# Mutating a nanobody against a DUF7768 domain-containing protein

The target is a DUF7768 domain-containing protein from the Terrabacteria group.

Target sequence: MTTTATLDYGIPRLNEKGYRDPTAYKALKLVQQAEFGHRPLTYICSPYSGDIEANTKTAQDLSAYAVQCRKIPLAPHLLFPQFMNDGDVWERELAMHFNRVLLSKCEAMWVYTPRVSKGMRLEIEWAHQLDIPISYFDHNFEEVCLDD

Starting nanobody, numbered sequentially along the chain: QVQLQESGGGLVMTGGSLRLSCAVSGRTLSNYPMAWFRQAPGKEREFVSGMDWDGSSTYSADSVKDRFTISRDKTKNTVYLQMNSLKPEDTAVYYCAAALVKYFSHYSLPKMYAYWGQGTQVTVSS

Backbone model:
Amino acid sequence: MTTTATLDYGIPRLNEKGYRDPTAYKALKLVQQAEFGHRPLTYICSPYSGDIEANTKTAQDLSAYAVQCRKIPLAPHLLFPQFMNDGDVWERELAMHFNRVLLSKCEAMWVYTPRVSKGMRLEIEWAHQLDIPISYFDHNFEEVCLDD
Amino acid sequence: QVQLQESGGGLVMTGGSLRLSCAVSGRTLSNYPMAWFRQAPGKEREFVSGMDWDGSSTYSADSVKDRFTISRDKTKNTVYLQMNSLKPEDTAVYYCAAALVKYFSHYSLPKMYAYWGQGTQVTVSS
Repeated sequence: MTTTATLDYGIPRLNEKGYRDPTAYKALKLVQQAEFGHRPLTYICSPYSGDIEANTKTAQDLSAYAVQCRKIPLAPHLLFPQFMNDGDVWERELAMHFNRVLLSKCEAMWVYTPRVSKGMRLEIEWAHQLDIPISYFDHNFEEVCLDD
Repeated sequence: QVQLQESGGGLVMTGGSLRLSCAVSGRTLSNYPMAWFRQAPGKEREFVSGMDWDGSSTYSADSVKDRFTISRDKTKNTVYLQMNSLKPEDTAVYYCAAALVKYFSHYSLPKMYAYWGQGTQVTVSS
């Protein structure tokens, strides 16, 4: 990855004539923040293995719901399986390491409760260790309270 | 700010027809999934009919399949529900709903829709 995320909310630091304009940059940044606000990076914890097609649709839809709730969804199991082999022990362990690193950058975790896999239990345990607040959702995407 | 306003409800005899309209104001939603839901007294809100973001695919609950048709007029930013062969069981408040996100699979799940109208009453008498 380059440092292209450094466009700081997509606002250029140079004006149309190629000079730095910190006053304009700061003003445009304030306008963007007022329009979109801060949105918490939110780890999507839901099943993948088994019925991969159905589980992928669930992860996609829970992520879409997170957007509606003004979150930034992060669902690594929608990304890594596109180019990493979940059936290879080493690649699976590497992807789990990626998941833990990505989770450590999140402000929240959302868990799909109707099916909680062994991998999801590990991610939930990581969230507790990282002191990341967890929300639990049923099959209708209604938030539920769990005794844990 | 997005607002949805339903119209076209009313009293109709069994076997009759109605056409519901949903006018969208604020943002243009011609490129987002749209759906109709209904809620009868004492029952949960249920999916009636919906369409994909580009209108290429439509979906209907089994109970209204072949009787209700969802359609869209992009130039008027309006979604319609044509209801034919109405039955007393179709009596409900009908809600228009719009998604904020273009792509999702659970089209019958109310949580997938970010914007909702106030509803319009449809009453089918025998």

All structures and outcomes here are computed predictions, and none has been checked by experiment.

## Trial 1: S105L

With S105L, the modelled interface deteriorates sharply, and the starting design remains the template, the best design so far. The binder's Ser105, in the CDR3 loop, rests against target Lys57 and hydrogen-bonds through its backbone to target Asp61. With leucine, no reliable binding pose emerges, perhaps because a greasy side chain suits these charged neighbours poorly.

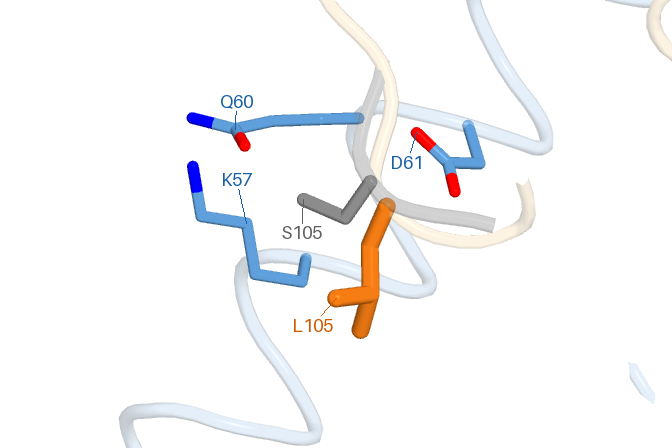
S105L near target Lys57, Gln60 and Asp61, with the old side chain gray, the new one orange and target residues blue. Throughout, dashed lines are the polar contacts of just the one model drawn; a bond that most other predictions lack is treated as absent in the text.

## Trial 2: L100I

L100I leaves predicted affinity about the same and is not kept. Leucine and isoleucine are hydrophobic isomers, and at this CDR3 position both lie against target Gln68.

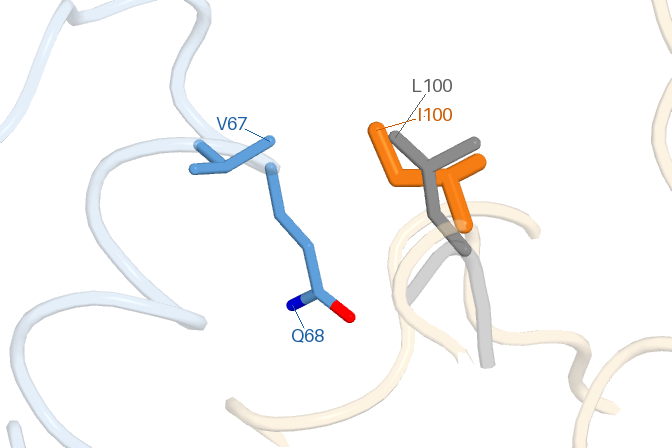
L100I with target Val67 and Gln68.

## Trial 3: F104N and Y113T

Together, F104N and Y113T have a strongly negative predicted effect, so the template stands. In CDR3, Phe104 only grazes target Asp61, and Tyr113 target Gln68, yet the variant cannot be placed with confidence. Such light contacts do not explain the loss; the rings may help shape the loop.

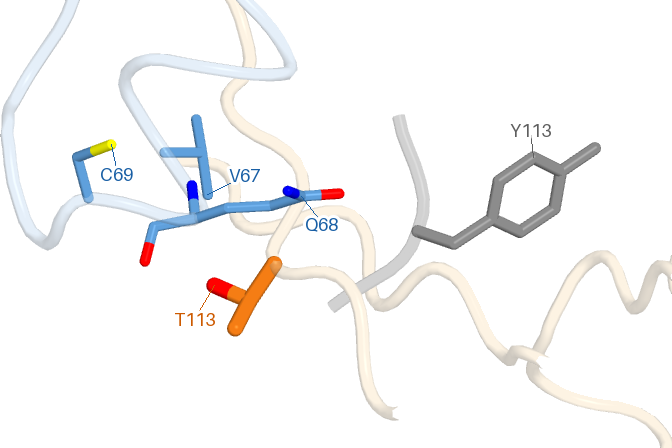
Y113T overlaid on the earlier pose, with target Val67, Gln68 and Cys69.

## Trial 4: D52N and S105N

The modelled interaction gets much stronger with D52N and S105N, and this variant becomes the template. Position 52, in CDR2, has no lasting target contact before or after. Asn105 keeps serine's contacts, packs against target Asp61, and adds hydrogen bonds to target Gln60, Asp61 and the backbone of Lys57. Binder Tyr113 also gains a backbone hydrogen bond to target Gln68.

An amide can both donate and accept hydrogen bonds, which plausibly suits this polar stretch of helix, although the two mutations' contributions cannot be separated.

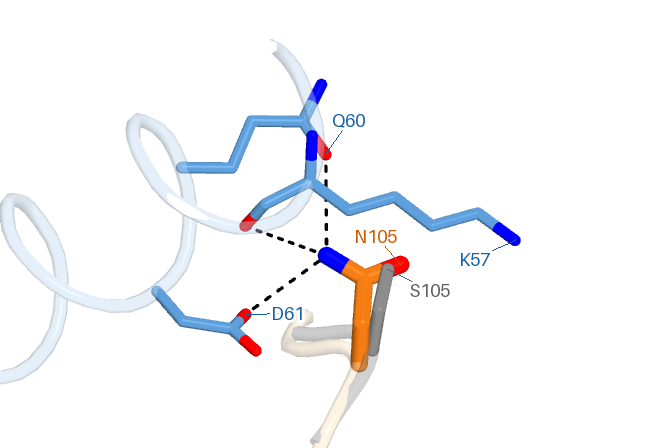
S105N with target Lys57, Gln60 and Asp61.

## Trial 5: L100D and Y113R

Predicted affinity is far lower after L100D and Y113R, and both are discarded. Leu100 packs against target Gln68 in the template, and Tyr113 bonds to it through the backbone. Charged replacements leave no dependable pose, and either could be responsible.

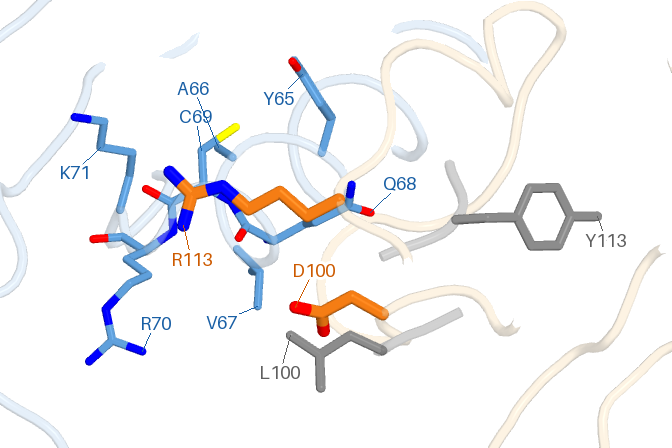
L100D and Y113R overlaid on the earlier pose, with target Tyr65 through Lys71.

## Trial 6: L100I

On the template carrying Asn52 and Asn105, L100I has an essentially neutral predicted effect and is set aside. Isoleucine preserves the packing on target Gln68, while binder Tyr113 loses its backbone bond to that residue at no evident net cost.

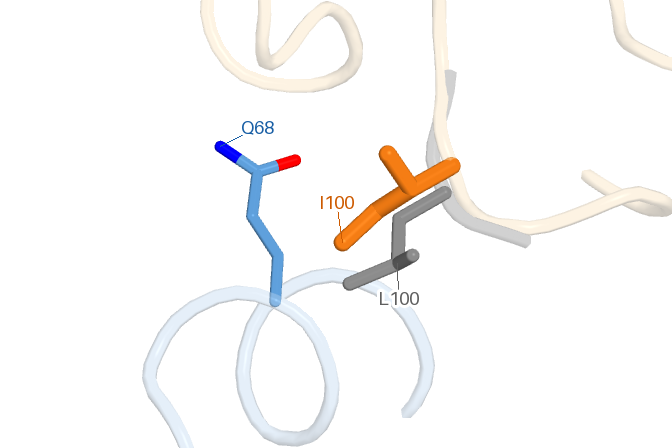
L100I with target Gln68.

## Trial 7: F104S and Y113K

F104S with Y113K makes the modelled interaction much weaker, leaving the template unchanged. Phe104 brushes target Asp61 and Ala64, and Tyr113's backbone bonds to target Gln68. As in trial 3, replacing both rings leaves no credible pose, hinting that at least one has a structural role.

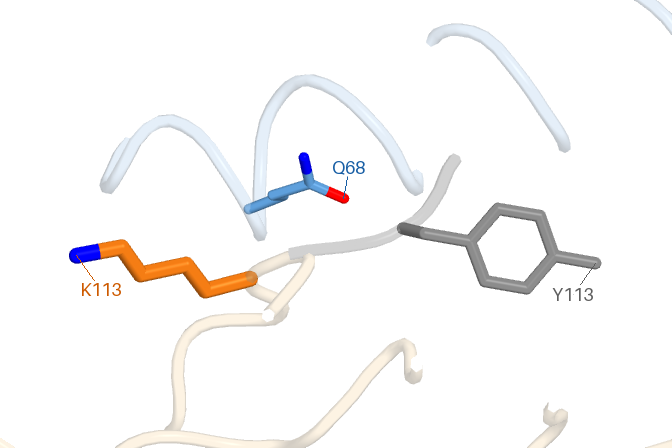
Y113K overlaid on the earlier pose, with target Gln68.

## Trial 8: V101A and N105T

The modelled interface deteriorates greatly under V101A and N105T, and neither is kept. CDR3's Val101 covers target Ala64 and Val67, whereas the smaller alanine scarcely reaches Ala64. Thr105 still touches target Lys57 and hydrogen-bonds to Asp61, but loses the bonds to Gln60 and the Lys57 backbone. Both lost hydrophobic packing and lost polar contacts may contribute.

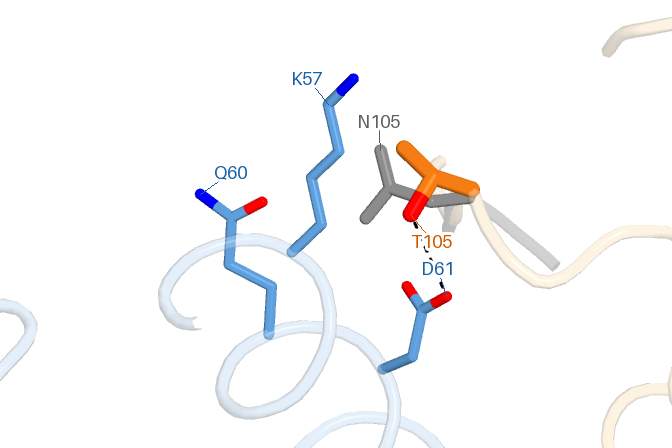
N105T with target Lys57, Gln60 and Asp61.

## Trial 9: K102R and H106R

K102R and H106R yield higher predicted affinity and enter the template. Both lie in CDR3, but position 102 has no persistent target contact as either residue. Arg106 retains histidine's backbone bond to target Asp61, packs against Asp61 and Phe141, and hydrogen-bonds to the backbone of target His139. Its length lets it span the target's helix and loop, a likely source of the gain, though H106R is not tested alone.

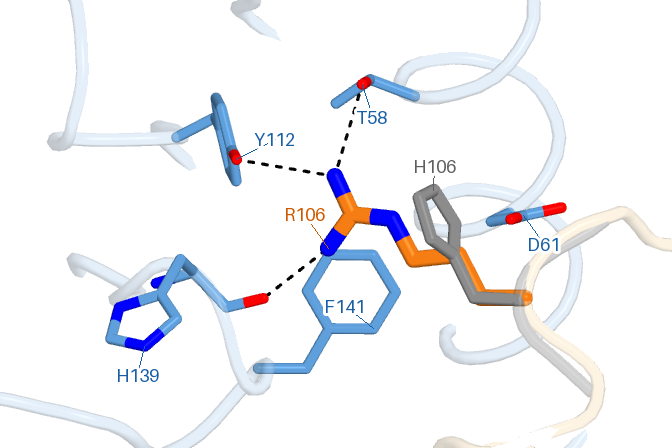
H106R with target Thr58, Asp61, Tyr112, His139 and Phe141.

## Trial 10: N105G and K111D

For N105G and K111D, the predicted effect is severely negative; the template is retained. CDR3's Lys111 lies along target Tyr65, Phe141 and Glu142, forms a salt bridge with Glu142, and bonds through its backbone to Gln68. Aspartate would put like charges together, while glycine removes Asn105's amide. Either might explain why no convincing pose remains.

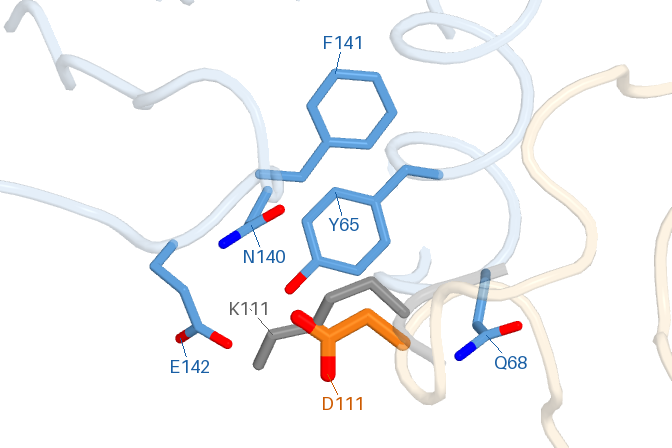
K111D with target Tyr65, Gln68, Asn140, Phe141 and Glu142.

## Trial 11: N105D and M112K

N105D and M112K lower predicted affinity steeply and are dropped. The variant has no trustworthy pose. Aspartate at 105 cannot donate hydrogen bonds as the amide does, and may repel target Asp61. Lysine brings a charge to the CDR3 position where Met112 packs against target Asp61 and the hydrophobic Phe141.

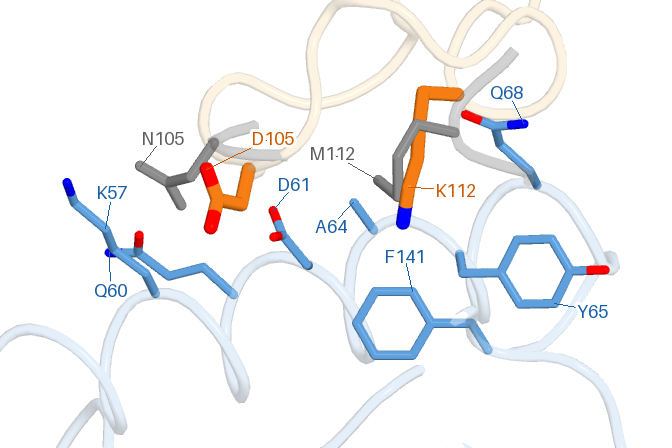
N105D and M112K with target residues including Lys57, Asp61 and Phe141.

## Trial 12: A114E

The modelled interaction gets weaker with A114E, so alanine stays. Both side chains at this CDR3 position pack against target Gln68, and binder Arg106 even gains a salt bridge to target Asp61. The contacts do not account for the decline, though partly burying a carboxylate could be costly.

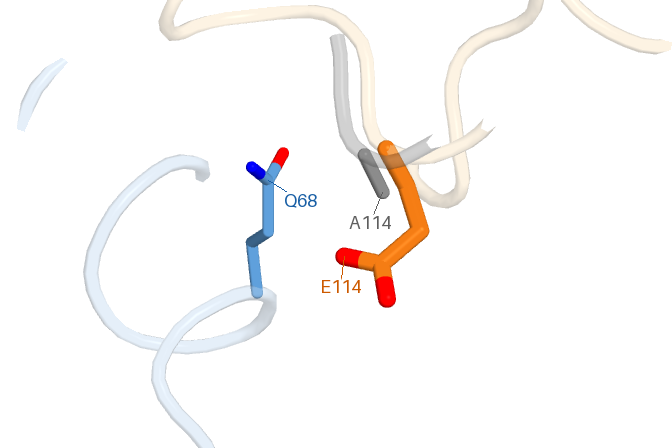
A114E with target Gln68.

## Trial 13: F104I and N105P

Combining F104I and N105P makes the modelled interface deteriorate drastically, and the template holds. No pose is well supported. Proline lacks both a backbone NH and an amide side chain, so it probably disrupts the bonding to target Lys57, Gln60 and Asp61. Losing the neighbouring Phe104 ring may add to the damage.

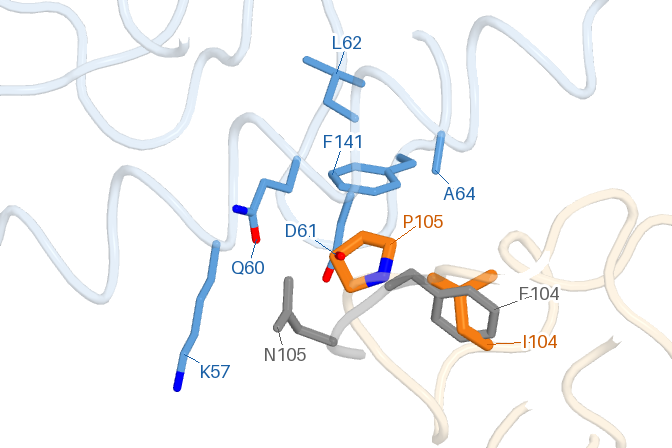
F104I and N105P overlaid on the earlier pose, with target residues including Lys57, Asp61 and Ala64.

## Trial 14: N105K and Y113D

Predicted affinity falls a long way with N105K and Y113D, which are not adopted. The pose becomes uncertain. Lysine replaces Asn105's compact hydrogen-bonding group with a positive charge near target Lys57, and aspartate replaces a tyrosine that in this template only skims target Gln68. Their effects cannot be told apart.

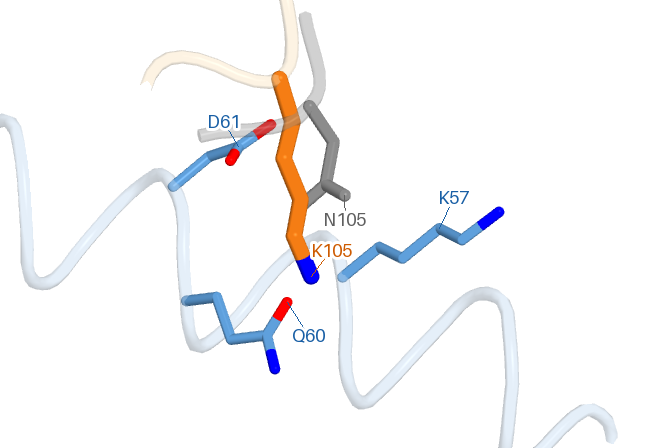
N105K overlaid on the earlier pose, with target Lys57, Gln60 and Asp61.

## Trial 15: M112L

With M112L, the modelled interface improves, and the mutation joins the template. Leucine keeps methionine's packing against target Asp61 and Phe141 and adds Tyr65. A branched hydrophobic side chain seems to fit more snugly against these two aromatic rings.

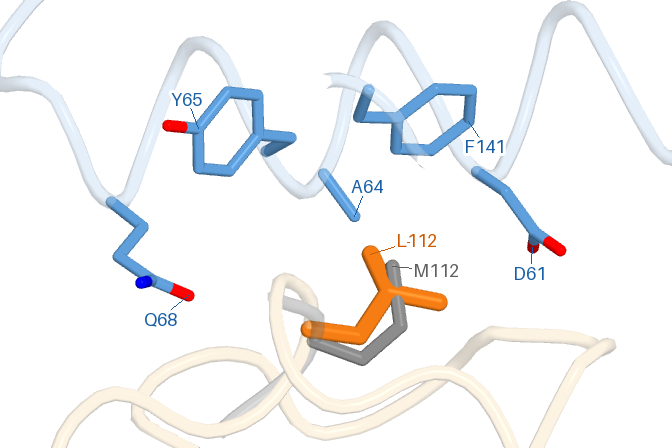
M112L with target Asp61, Ala64, Tyr65, Gln68 and Phe141.

## Trial 16: F104N

On its own, F104N has a negative predicted effect and is not carried forward. Asparagine still grazes target Asp61 but loses phenylalanine's faint contact with Ala64. Meanwhile, binder Leu100 gains packing on target Val67, and binder Arg106 gains hydrogen bonds to target Thr58 and Tyr112. The decline despite these additions suggests that the ring matters beyond its direct contacts.

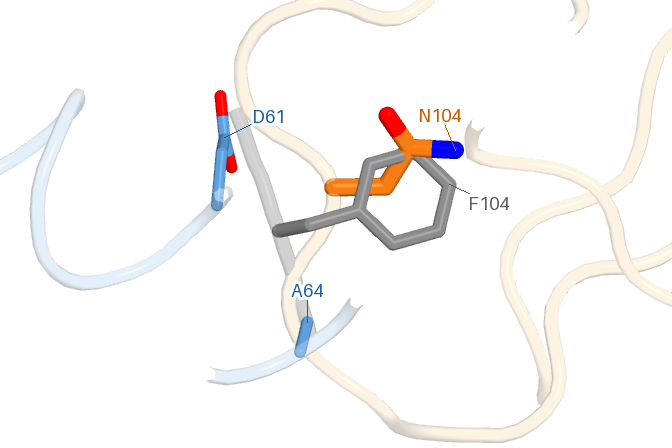
F104N with target Asp61 and Ala64.

## Trial 17: L100I

Made on the template that now includes Arg102, Arg106 and Leu112, L100I gives higher predicted affinity and is kept. Position 100 packs against target Gln68 before and after, so the contacts offer no explanation. The same mutation was neutral twice, suggesting that its benefit depends on the surrounding loop.

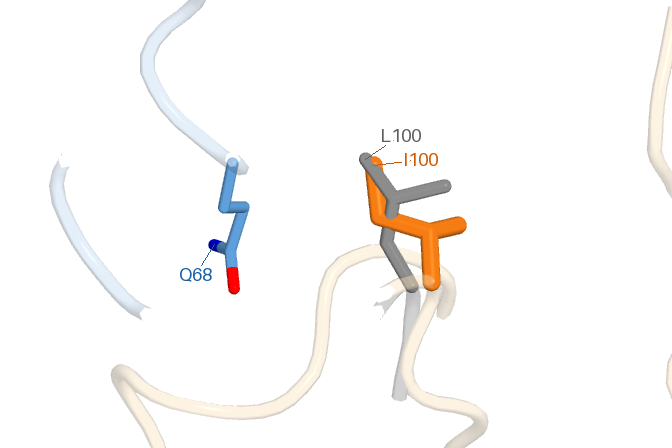
L100I with target Gln68.

## The resulting design and the target's preferences

The best design carries D52N, L100I, K102R, S105N, H106R and M112L. Its predicted affinity is far higher than that of the starting nanobody, and its interface is modelled with confidence.

Final sequence: QVQLQESGGGLVMTGGSLRLSCAVSGRTLSNYPMAWFRQAPGKEREFVSGMNWDGSSTYSADSVKDRFTISRDKTKNTVYLQMNSLKPEDTAVYYCAAAIVRYFNRYSLPKLYAYWGQGTQVTVSS

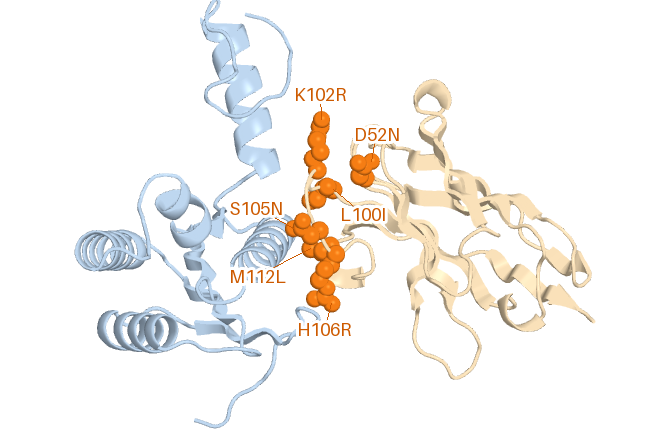
The final complex, with the target pale blue, the binder pale orange and side chains that differ from the start as orange spheres.

CDR3 carries the interface. The predictions favor a neutral amide at binder position 105, where asparagine bonds to target Lys57, Gln60 and Asp61. They favor a long hydrogen-bond donor at 106, where arginine reaches target His139 and Asn140 in the final model, and a positive charge at 111, opposite target Glu142.

Elsewhere, the preferred side chains are hydrophobic: Val101 on target Ala64 and Val67, Leu112 against target Tyr65 and Phe141, and Ile100 and the small Ala114 beside target Gln68. Leu109, never varied, rests on target Asn140 and Phe141.

The predictions argue against leucine at 105, glutamate at 114 and giving up the ring at 104. Less certainly, because the evidence comes from paired mutations, they also disfavor other replacements of Asn105, shrinking Val101, reversing the charge at 111, placing charges at 100 or 112, and replacing Tyr113.